The target was a bacterial DUF6948 domain-containing protein, possibly a single domain of it: MIGKTCIIRTNSAGVFLGTVKERKGKEVLLTDARRIWYWDGAATLSQLANEGTSKPGNCKFPAPVAEVLLTEAIEIIPATEAAIASIAAVPAWKK

The starting binder was an antibody Fv: VH: QVQLQQPGAELVKPGASVKLSCKASGYDFTYSSIHWVKQRPGRGLEWIGRIIIVFNSRAYNEKFKSKATLQVDKPSSTAYMQLSSLTSEDSAVYYCARVVYDSYAQFVYWGQGTTLTVSS VL: QAVVTQESALTTSPGETVTLTCRSSTGAITTSNGANWVQEKPDHLFTGLIGGTSNRIPGVPARFSGSLIGDKAALTITGGQTEDEAIYFCALLSGSTWVFGGGTKLTVL

Predicted starting complex, target first:
């Protein structure tokens, strides 16, 4: 997992895509992390990680943060090339 | 309009390194990817690698992992490819291309190419 | 690494339909290979035509279409024009690596 770009579901802080820099227990330090506030165009995070989104315009992904420490990760799913490219192409969601 | 600007030519000596540039304009550089392609006469096209800018995510063709290093400068919307330990086999035209992702990747916009000549 | 094979040269005439093909050494091409078609005109002028097997890039003339035919990816030019004389490359995604074909030189006489 270290050095791979993954989708991470947390127990209570939502979902991210980012590059895993460090892992310790349930803690995951991500670099260049993009929050997946809301996604459409995939039935599950498994499909999102394998295929990306078929509806990028409906997704709400804010601008990334340089680093985030996730204190309670519950699943870590490596993303495919197609998925990383798909999620990257979603415009920044901002209010 | 989308443009990818590359220098027309670079002349370098064997053993040196060179840093090829690709200046992007006309779109949101951060939420896109830049791919690099090598062309030699009679040898078609070789994909070198790509950078997905928002995630700072790089992938390389195995043939080029020890030769090429991909970088970006977000403030200037410029992608770079550094080629190291140059030999005559590195003499080629090098293109940057913006790959647009809809449902699948599309190699939509191409730079004009930089002709690299490695000569003593 | 996969080898992507194209016809080296094809000849057509204005108004005729011509089909260029793209084959992978690793097996049948599917939509997951995301086949792209790119046109090269003289002095290294590259223009994208098709991506994702069949998705025409905006601004590309409707005479260009992409498809899968049997185990191959195909570019069909319906009613070819003299300005379509060019070299055409296909590119396939294999894993995380893109592989280009050797290119097809299309001559329009």
């Amino acid at each position: 997992m270290i050095g791979k770009t993954c989708i991470i579901r947390t127990n209570s802080a939502g979902v991210f895509l980012g590059t895993v820099k460090e892992r310790k227990g349930k803690e995951v330090l991500l670099t260049d992390a993009r929050r997946i506030w809301y996604w459409d165009g995939a039935a599950t995070l498994s499909q999102l990680a394998n295929e990306g989104t078929s509806k990028p315009g409906n997704c709400k992904f804010p601008a990334p943060v340089a680093e985030v420490l996730l204190t309670e990760a519950i699943e870590i799913i490596p993303a495919t090339e197609a998925a990383i490219a798909s999620i990257a192409a979603v415009p920044a969601w901002k209010k | 309009q989308v443009q990818l600007q590359q220098p027309g030519a670079e002349l370098v000596k064997p053993g040196a390194s060179v840093k090829l540039s690709c200046k992007a304009s006309g779109y949101d550089f951060t939420y896109s990817s830049i791919h690099w392609v090598k062309q030699r006469p009679g040898r078609g096209l070789e994909w070198i690698g790509r950078i997905i800018i928002v995630f700072n995510s790089r992938a390389y063709n195995e043939k080029f992992k020890s030769k090429a290093t991909l970088q970006v400068d977000k403030p200037s919307s410029t992608a770079y490819m550094q080629l190291s330990s140059l030999t005559s086999e590195d003499s080629a035209v090098y293109y940057c291309a913006r790959v647009v992702y809809d449902s699948y990747a599309q190699f939509v916009y191409w730079g004009q190419g930089t002709t690299l000549t490695v000569s003593s | 690494q996969a080898v992507v094979t194209q016809e080296s040269a094809l000849t057509t005439s204005p108004g005729e339909t011509v089909t260029l093909t793209c084959r992978s050494s690793t097996g049948a091409i599917t939509t997951s290979n995301g086949a792209n078609w790119v046109q090269e005109k003289p002095d290294h002028l590259f223009t994208g035509l098709i991506g994702g097997t069949s998705n025409r890039i905006p601004g590309v003339p409707a005479r260009f279409s992409g498809s899968l035919i049997g185990d191959k990816a195909a570019l069909t030019i319906t009613g070819g024009q003299t300005e379509d004389e060019a070299i055409y490359f296909c590119a396939l995604l294999s894993g995380s690596t893109w592989v280009f074909g050797g290119g097809t030189k299309l001559t329009v006489l």

The site centered on a helical stretch of the target running from Glu81 to Ala89, together with Leu17 on a strand and the loop residues Arg34, Pro64 and Ala92. Below, H: and L: mark the antibody's heavy and light chains, residues without a prefix belong to the target, and numbering is sequential along each chain. Every verdict on binding is a prediction from a modeled interface, with neither structures nor outcomes measured. Each variant was built from the best design so far, the incumbent, and compared with it.

The first variant combined H:Val54Gly in CDR-H2 with L:Leu93Tyr in CDR-L3. The valine had rested against Pro64 and Ala88, and the leucine against Glu81. The pair was predicted to be strongly deleterious, and the model could not place the antibody reliably. Glycine removes a nonpolar side chain and loosens the backbone, while tyrosine needs more room than leucine, so either could have been responsible.

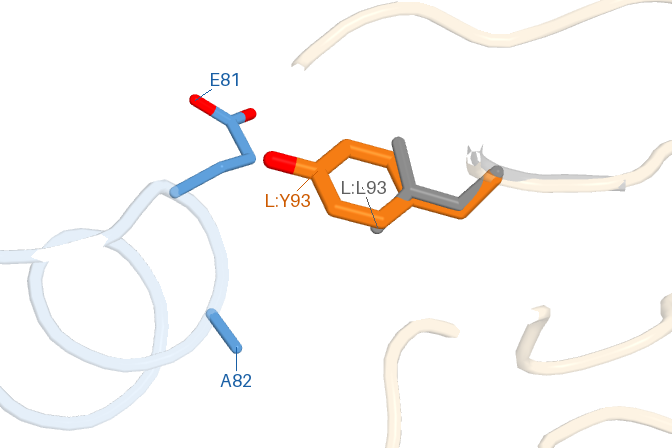
L:Leu93Tyr near Glu81 and Ala82, overlaid on the incumbent's pose, with the old side chain gray, the new one orange and target residues blue. Dashes in these pictures mark polar contacts in a single prediction; the text goes by what most predictions agree on, which may be fewer bonds.

Next came H:Val54Phe, H:Phe55His and H:Tyr101Lys. Beside the valine, H:Phe55 had nestled among Leu17, Arg34, Ile84, Ile87 and Ala88. In CDR-H3, H:Tyr101 had covered Ala85 and Ser86 and hydrogen-bonded to the backbone of Ala82. The prediction was heavily deleterious, again with no dependable binding geometry. A polar histidine plausibly suited the largely hydrophobic patch poorly, though it was not tested alone.

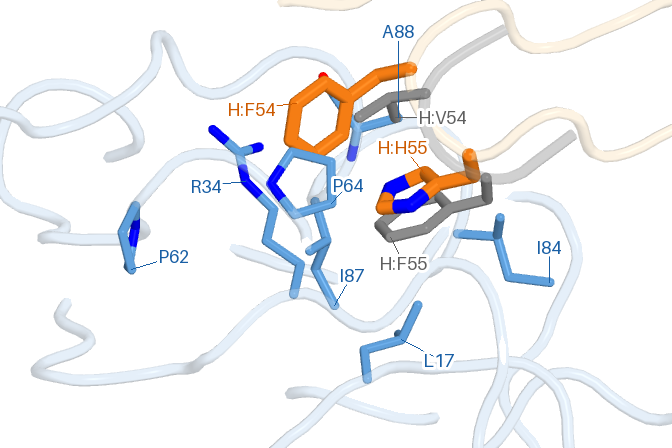
H:Phe55His and H:Val54Phe overlaid on the incumbent's pose, with Leu17, Arg34, Pro64 and Ile84 among the target residues shown.

H:Phe55Tyr added a hydroxyl to the ring beside Leu17 and Ile84, while H:Tyr101Lys again replaced the ring over Ala85. This too was predicted to be severely deleterious, and the complex was left uncertain. Burying a hydroxyl can be costly, but the lysine shared with the previous variant could equally explain the loss.

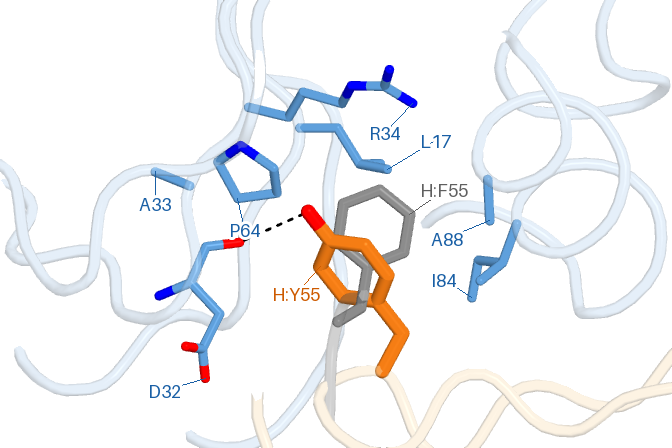
H:Phe55Tyr with nearby Leu17, Arg34, Ile84 and Ala88.

Another variant paired H:Arg50Tyr with H:Val54Ile. The arginine, in CDR-H2, had formed a salt bridge with Glu81, and the valine had met Pro64 and Ala88. A large deleterious effect was predicted, with no trustworthy pose. Tyrosine cannot balance a carboxylate's charge, making the missing salt bridge a reasonable suspect.

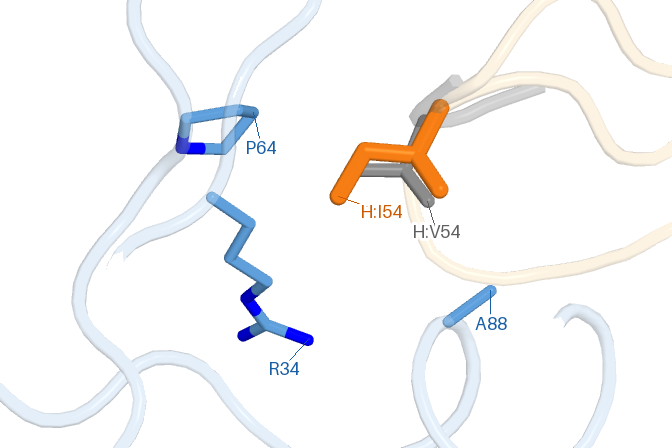
H:Val54Ile beside Arg34, Pro64 and Ala88.

H:Tyr101Leu changed the residue lying along Ala82, Ala85 and Ser86, and L:Ser96Thr changed a CDR-L3 serine that only grazed Glu81. Together they were predicted to be markedly deleterious. The new contacts could not be resolved, but leucine lacks both the flat ring and the hydrogen-bonding group that tyrosine had offered the helix.

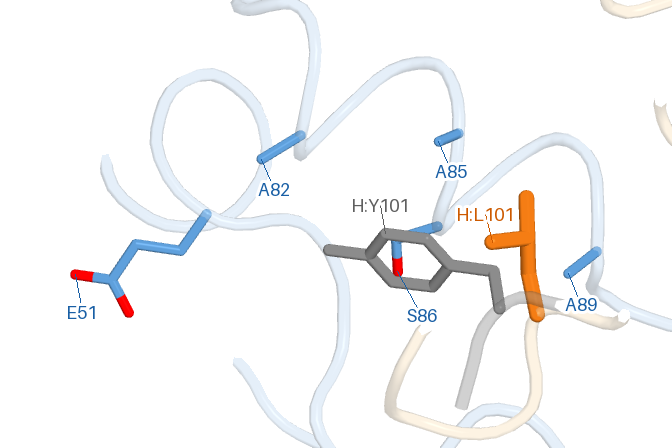
H:Tyr101Leu near Ala82, Ala85, Ser86 and Ala89.

H:Val54Ile returned, next to Pro64 and Ala88, this time with H:Val99Ala at a CDR-H3 position that had no lasting contact with the target. The variant was predicted to be deleterious, though less drastically than the earlier ones. Its pose was uncertain. Isoleucine may have fitted awkwardly, or alanine may have weakened the loop's internal support.

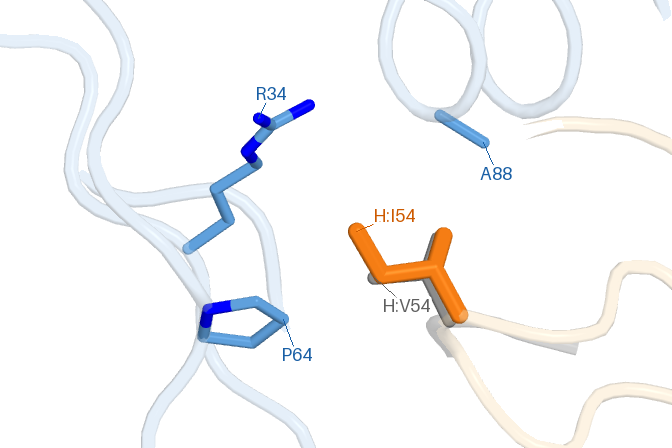
H:Val54Ile with the target's Arg34, Pro64 and Ala88.

H:Tyr31Asn replaced a CDR-H1 ring that had leaned on Arg34 and Ala92, and H:Arg50Gly removed the side chain paired with Glu81. The combination was predicted to be sharply deleterious. No convincing complex emerged, perhaps because both ends of the site had lost an anchor at once.

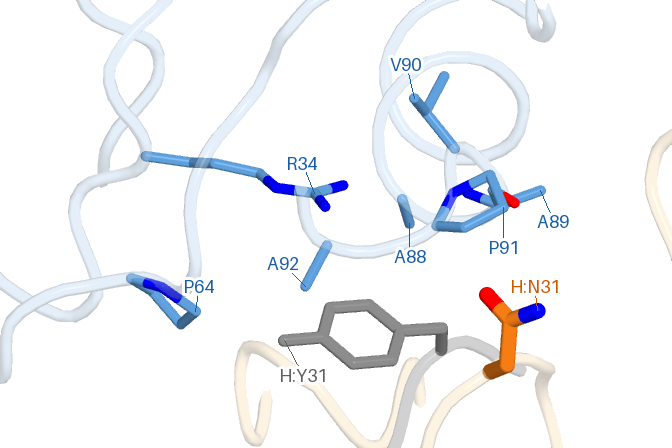
H:Tyr31Asn overlaid on the incumbent's pose, near Arg34 and the stretch from Ala88 to Ala92.

The following variant carried H:Tyr31Glu, H:Tyr101Leu and L:Leu93His. The old residues had touched Arg34 and Ala92, the middle of the helix, and Glu81, respectively. The predicted effect was strongly deleterious, and the antibody's placement was unreliable. Glutamate might in principle pair with Arg34, but any such gain apparently fell short in a variant missing both tyrosine rings.

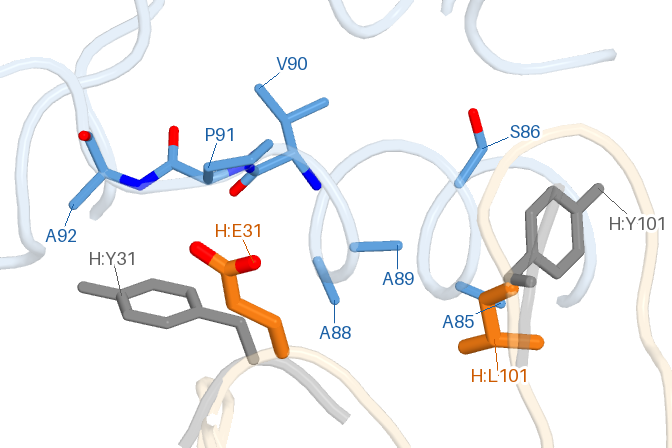
H:Tyr101Leu and H:Tyr31Glu overlaid on the incumbent's pose, alongside Ala85, Ser86 and Ala88 through Ala92.

H:Val54Leu lengthened the side chain at Pro64 and Ala88, while H:Tyr101Asn shortened the one spanning Ala82, Ala85 and Ser86. These were predicted to be deleterious, plainly but not severely. Leucine kept the valine's partners and added Arg34, whereas asparagine held only Ala85. H:Tyr31 traded Arg34 for Pro91, and H:Ser103 gained a hydrogen bond to the backbone of Ser54. The new contacts seemingly failed to make up for reduced coverage of the helix and the shift at H:Tyr31.

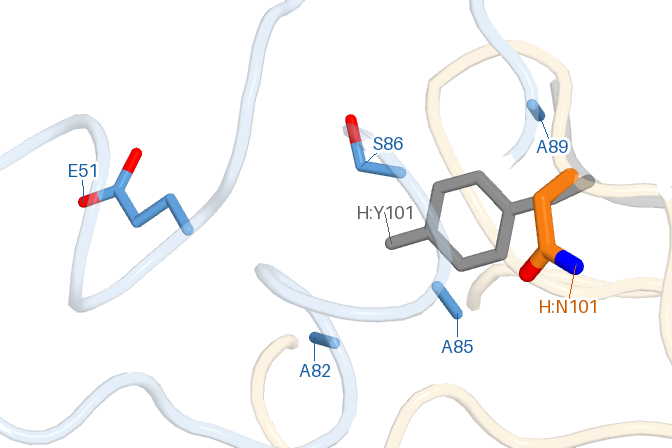
H:Tyr101Asn beside Ala82, Ala85, Ser86 and Ala89.

Then came H:Ile52Ser, H:Tyr101Ser and L:Ser96Thr. The CDR-H2 isoleucine had sat on Ile84 and Ala85, the tyrosine on the same helix, and the serine at the fringe of Glu81. The set was predicted to be heavily deleterious and gave no settled pose. Two small polar serines probably left too little surface to cover the helix.

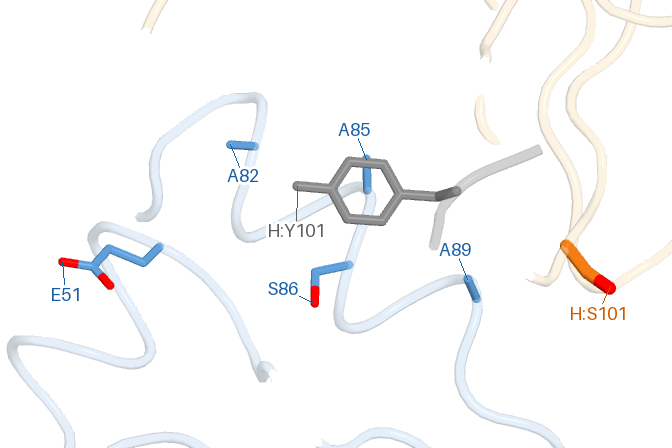
H:Tyr101Ser overlaid on the incumbent's pose, near Ala82, Ala85 and Ser86.

H:Ser57Leu altered a CDR-H2 residue that had just brushed Thr5, on a target strand, and H:Ser103Arg altered a CDR-H3 residue with no persistent contact. The pair was predicted to be strongly beneficial and became the incumbent. Leucine now pressed against Thr5, arginine reached the loop residue Ser54, and L:Ser96 settled more firmly against Glu81. The longer side chains likely extended the interface while sparing its center, although their separate contributions remained unknown.

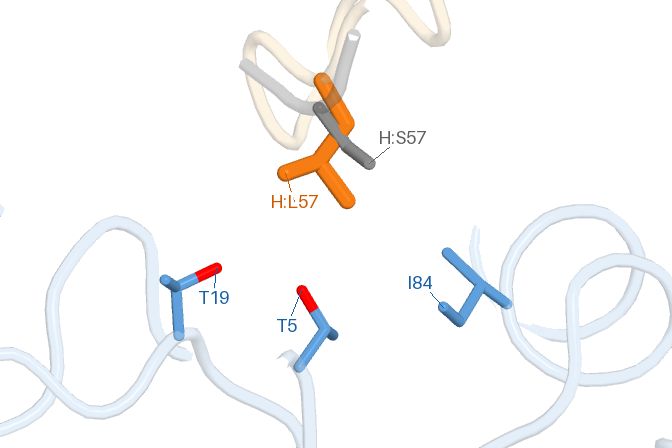
H:Ser57Leu with Thr5, Thr19 and Ile84.

On that background, H:Tyr31Val, H:Phe55Ile and H:Arg103Thr changed the residues facing Arg34 and Ala92, the Leu17 patch, and Ser54. The prediction was severely deleterious. Valine lost regular contact with the target, isoleucine kept only Ala88, and threonine scarcely reached Ser54. H:Ile52 also let go of Ala85, and L:Ser96 lost its firmer contact with Glu81. Hydrophobicity alone seemed insufficient at H:31 and H:55, where the smaller branched side chains lacked the rings' reach.

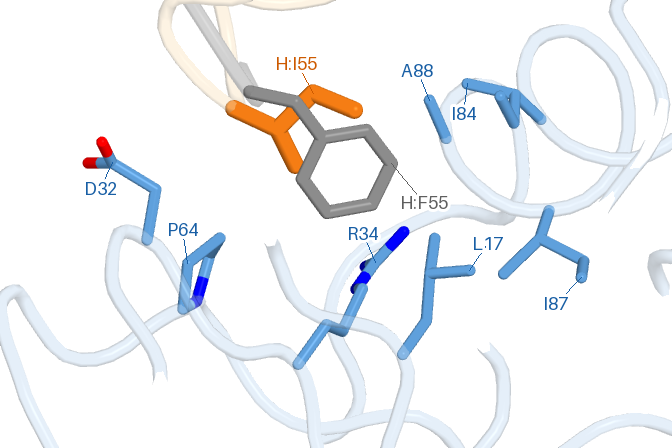
H:Phe55Ile among target residues including Leu17, Arg34, Ile84, Ile87 and Ala88.

H:Phe55Lys replaced the ring amid Leu17, Ile84 and Ile87, and H:Leu57Ile reshaped the side chain on Thr5. A large deleterious change was predicted, with the binding mode left in doubt. Lysine would bring a positive charge into nonpolar surroundings close to Arg34, a likelier cause than the swap between isomers.

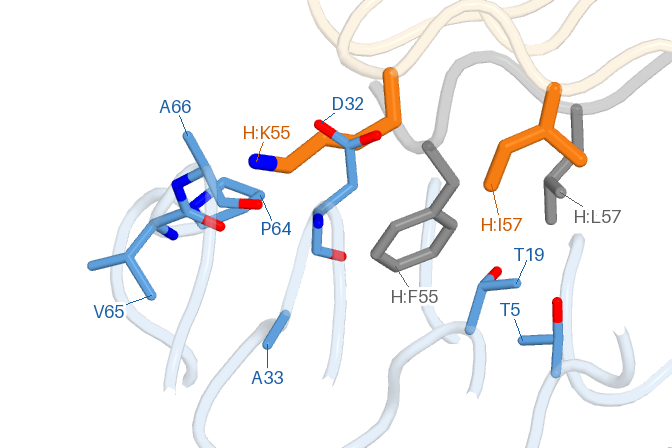
H:Phe55Lys and H:Leu57Ile overlaid on the incumbent's pose, with Thr5, Thr19, Asp32 and Pro64 among the target residues drawn.

H:Ser33Thr in CDR-H1, H:Ala105Pro in CDR-H3 and L:Ala35Pro in CDR-L1 all changed residues that had made no consistent contact with the target. The trio was predicted to be beneficial, more moderately than the previous gain, and was carried forward. Threonine lightly touched Ala85, and neither proline engaged the target. The contacts explained little here. The prolines may have steadied their loops, but that was conjecture.

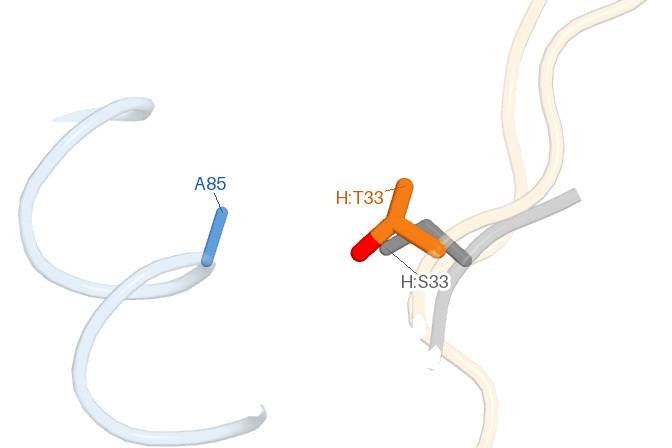
H:Ser33Thr next to Ala85.

H:Arg50Tyr and L:Ser96Tyr both changed neighbors of Glu81, one its salt-bridge partner and the other a small residue tucked against it. They were predicted to be markedly deleterious. H:Tyr50 hydrogen-bonded to Glu81, but L:Tyr96 only skimmed it and L:Leu93 lost hold of it, while H:Leu57 picked up Ile84. A neutral hydrogen bond was probably a poor replacement for the charge pair, and two rings may have crowded this corner.

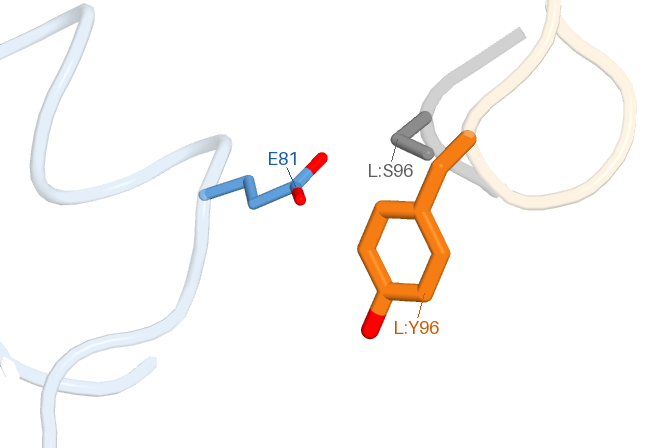
L:Ser96Tyr near Glu81, with the incumbent overlaid on the variant's pose.

H:Tyr31Thr replaced the ring at Arg34 and Ala92, and H:Tyr101Glu the ring on Ala85 and Ser86, whose hydrogen bond to Ala82 was no longer evident in the incumbent. The outcome was predicted to be strongly deleterious. Threonine touched Ala89 instead of the old partners, while glutamate kept Ala85 and Ser86 and added Ala89. Staying in contact was evidently not enough, perhaps because a carboxylate is costly to bury against alanines.

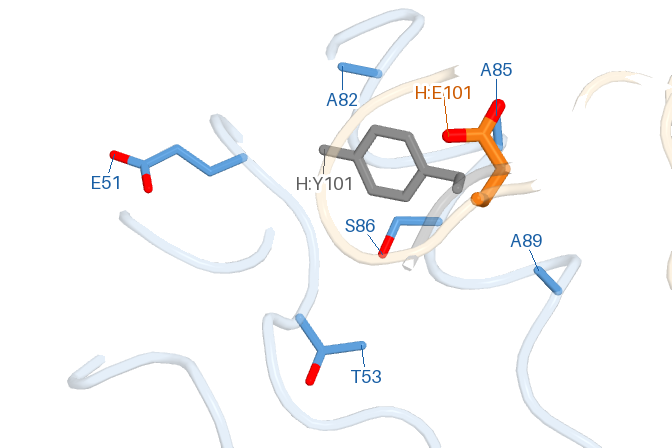
H:Tyr101Glu with nearby target residues including Ala82, Ala85, Ser86 and Ala89.

H:Tyr31Lys changed the same residue at Arg34 and Ala92, and H:Ile52Phe enlarged the one on Ile84 and Ala85. This variant was predicted to be heavily deleterious. Phenylalanine retained both partners and reached Glu81, but L:Ser96 lost its close fit there. Lysine made only glancing contact with Ala88, Ala89 and Pro91. Losing the ring against Arg34 and adding bulk near Glu81 could both have contributed.

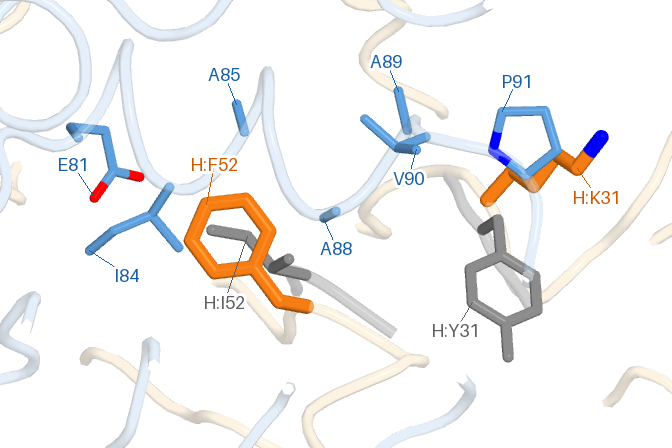
H:Ile52Phe and H:Tyr31Lys along the target's Glu81, Ile84, Ala85 and Ala88 through Pro91.

The best design overall carried H:Ser33Thr, H:Ser57Leu, H:Ser103Arg, H:Ala105Pro and L:Ala35Pro. It had a confidently modeled interface and was predicted to bind far better than the start: VH: QVQLQQPGAELVKPGASVKLSCKASGYDFTYSTIHWVKQRPGRGLEWIGRIIIVFNLRAYNEKFKSKATLQVDKPSSTAYMQLSSLTSEDSAVYYCARVVYDRYPQFVYWGQGTTLTVSS VL: QAVVTQESALTTSPGETVTLTCRSSTGAITTSNGPNWVQEKPDHLFTGLIGGTSNRIPGVPARFSGSLIGDKAALTITGGQTEDEAIYFCALLSGSTWVFGGGTKLTVL

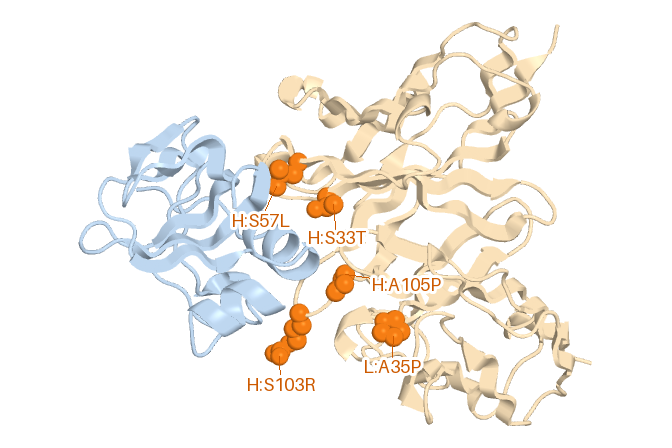
The final complex, with the target pale blue, the binder pale orange and side chains that differ from the start as orange spheres.

No substitution was tested alone, so the lessons rest on patterns across variants. The predictions favored a nonpolar and aromatic center: phenylalanine at H:55 for the patch around Leu17, Ile84 and Ile87, isoleucine at H:52 on the helix, and a compact valine at H:54 against Pro64 and Ala88. They favored tyrosine at H:31 for Arg34 and Ala92, and at H:101 for Ala85 and Ser86. Glu81 was best served by a positive arginine at H:50, flanked by leucine at L:93 and a small serine at L:96.

The predicted gains came where the antibody had made little or no contact, with leucine at H:57 and arginine at H:103 reaching Thr5 and Ser54, followed by the threonine and prolines. The models disfavored variants that gave up the aromatic rings, put charge on the nonpolar surface, broke the salt bridge or added bulk around Glu81. For this target, they favored keeping the center intact and building outward from its rim.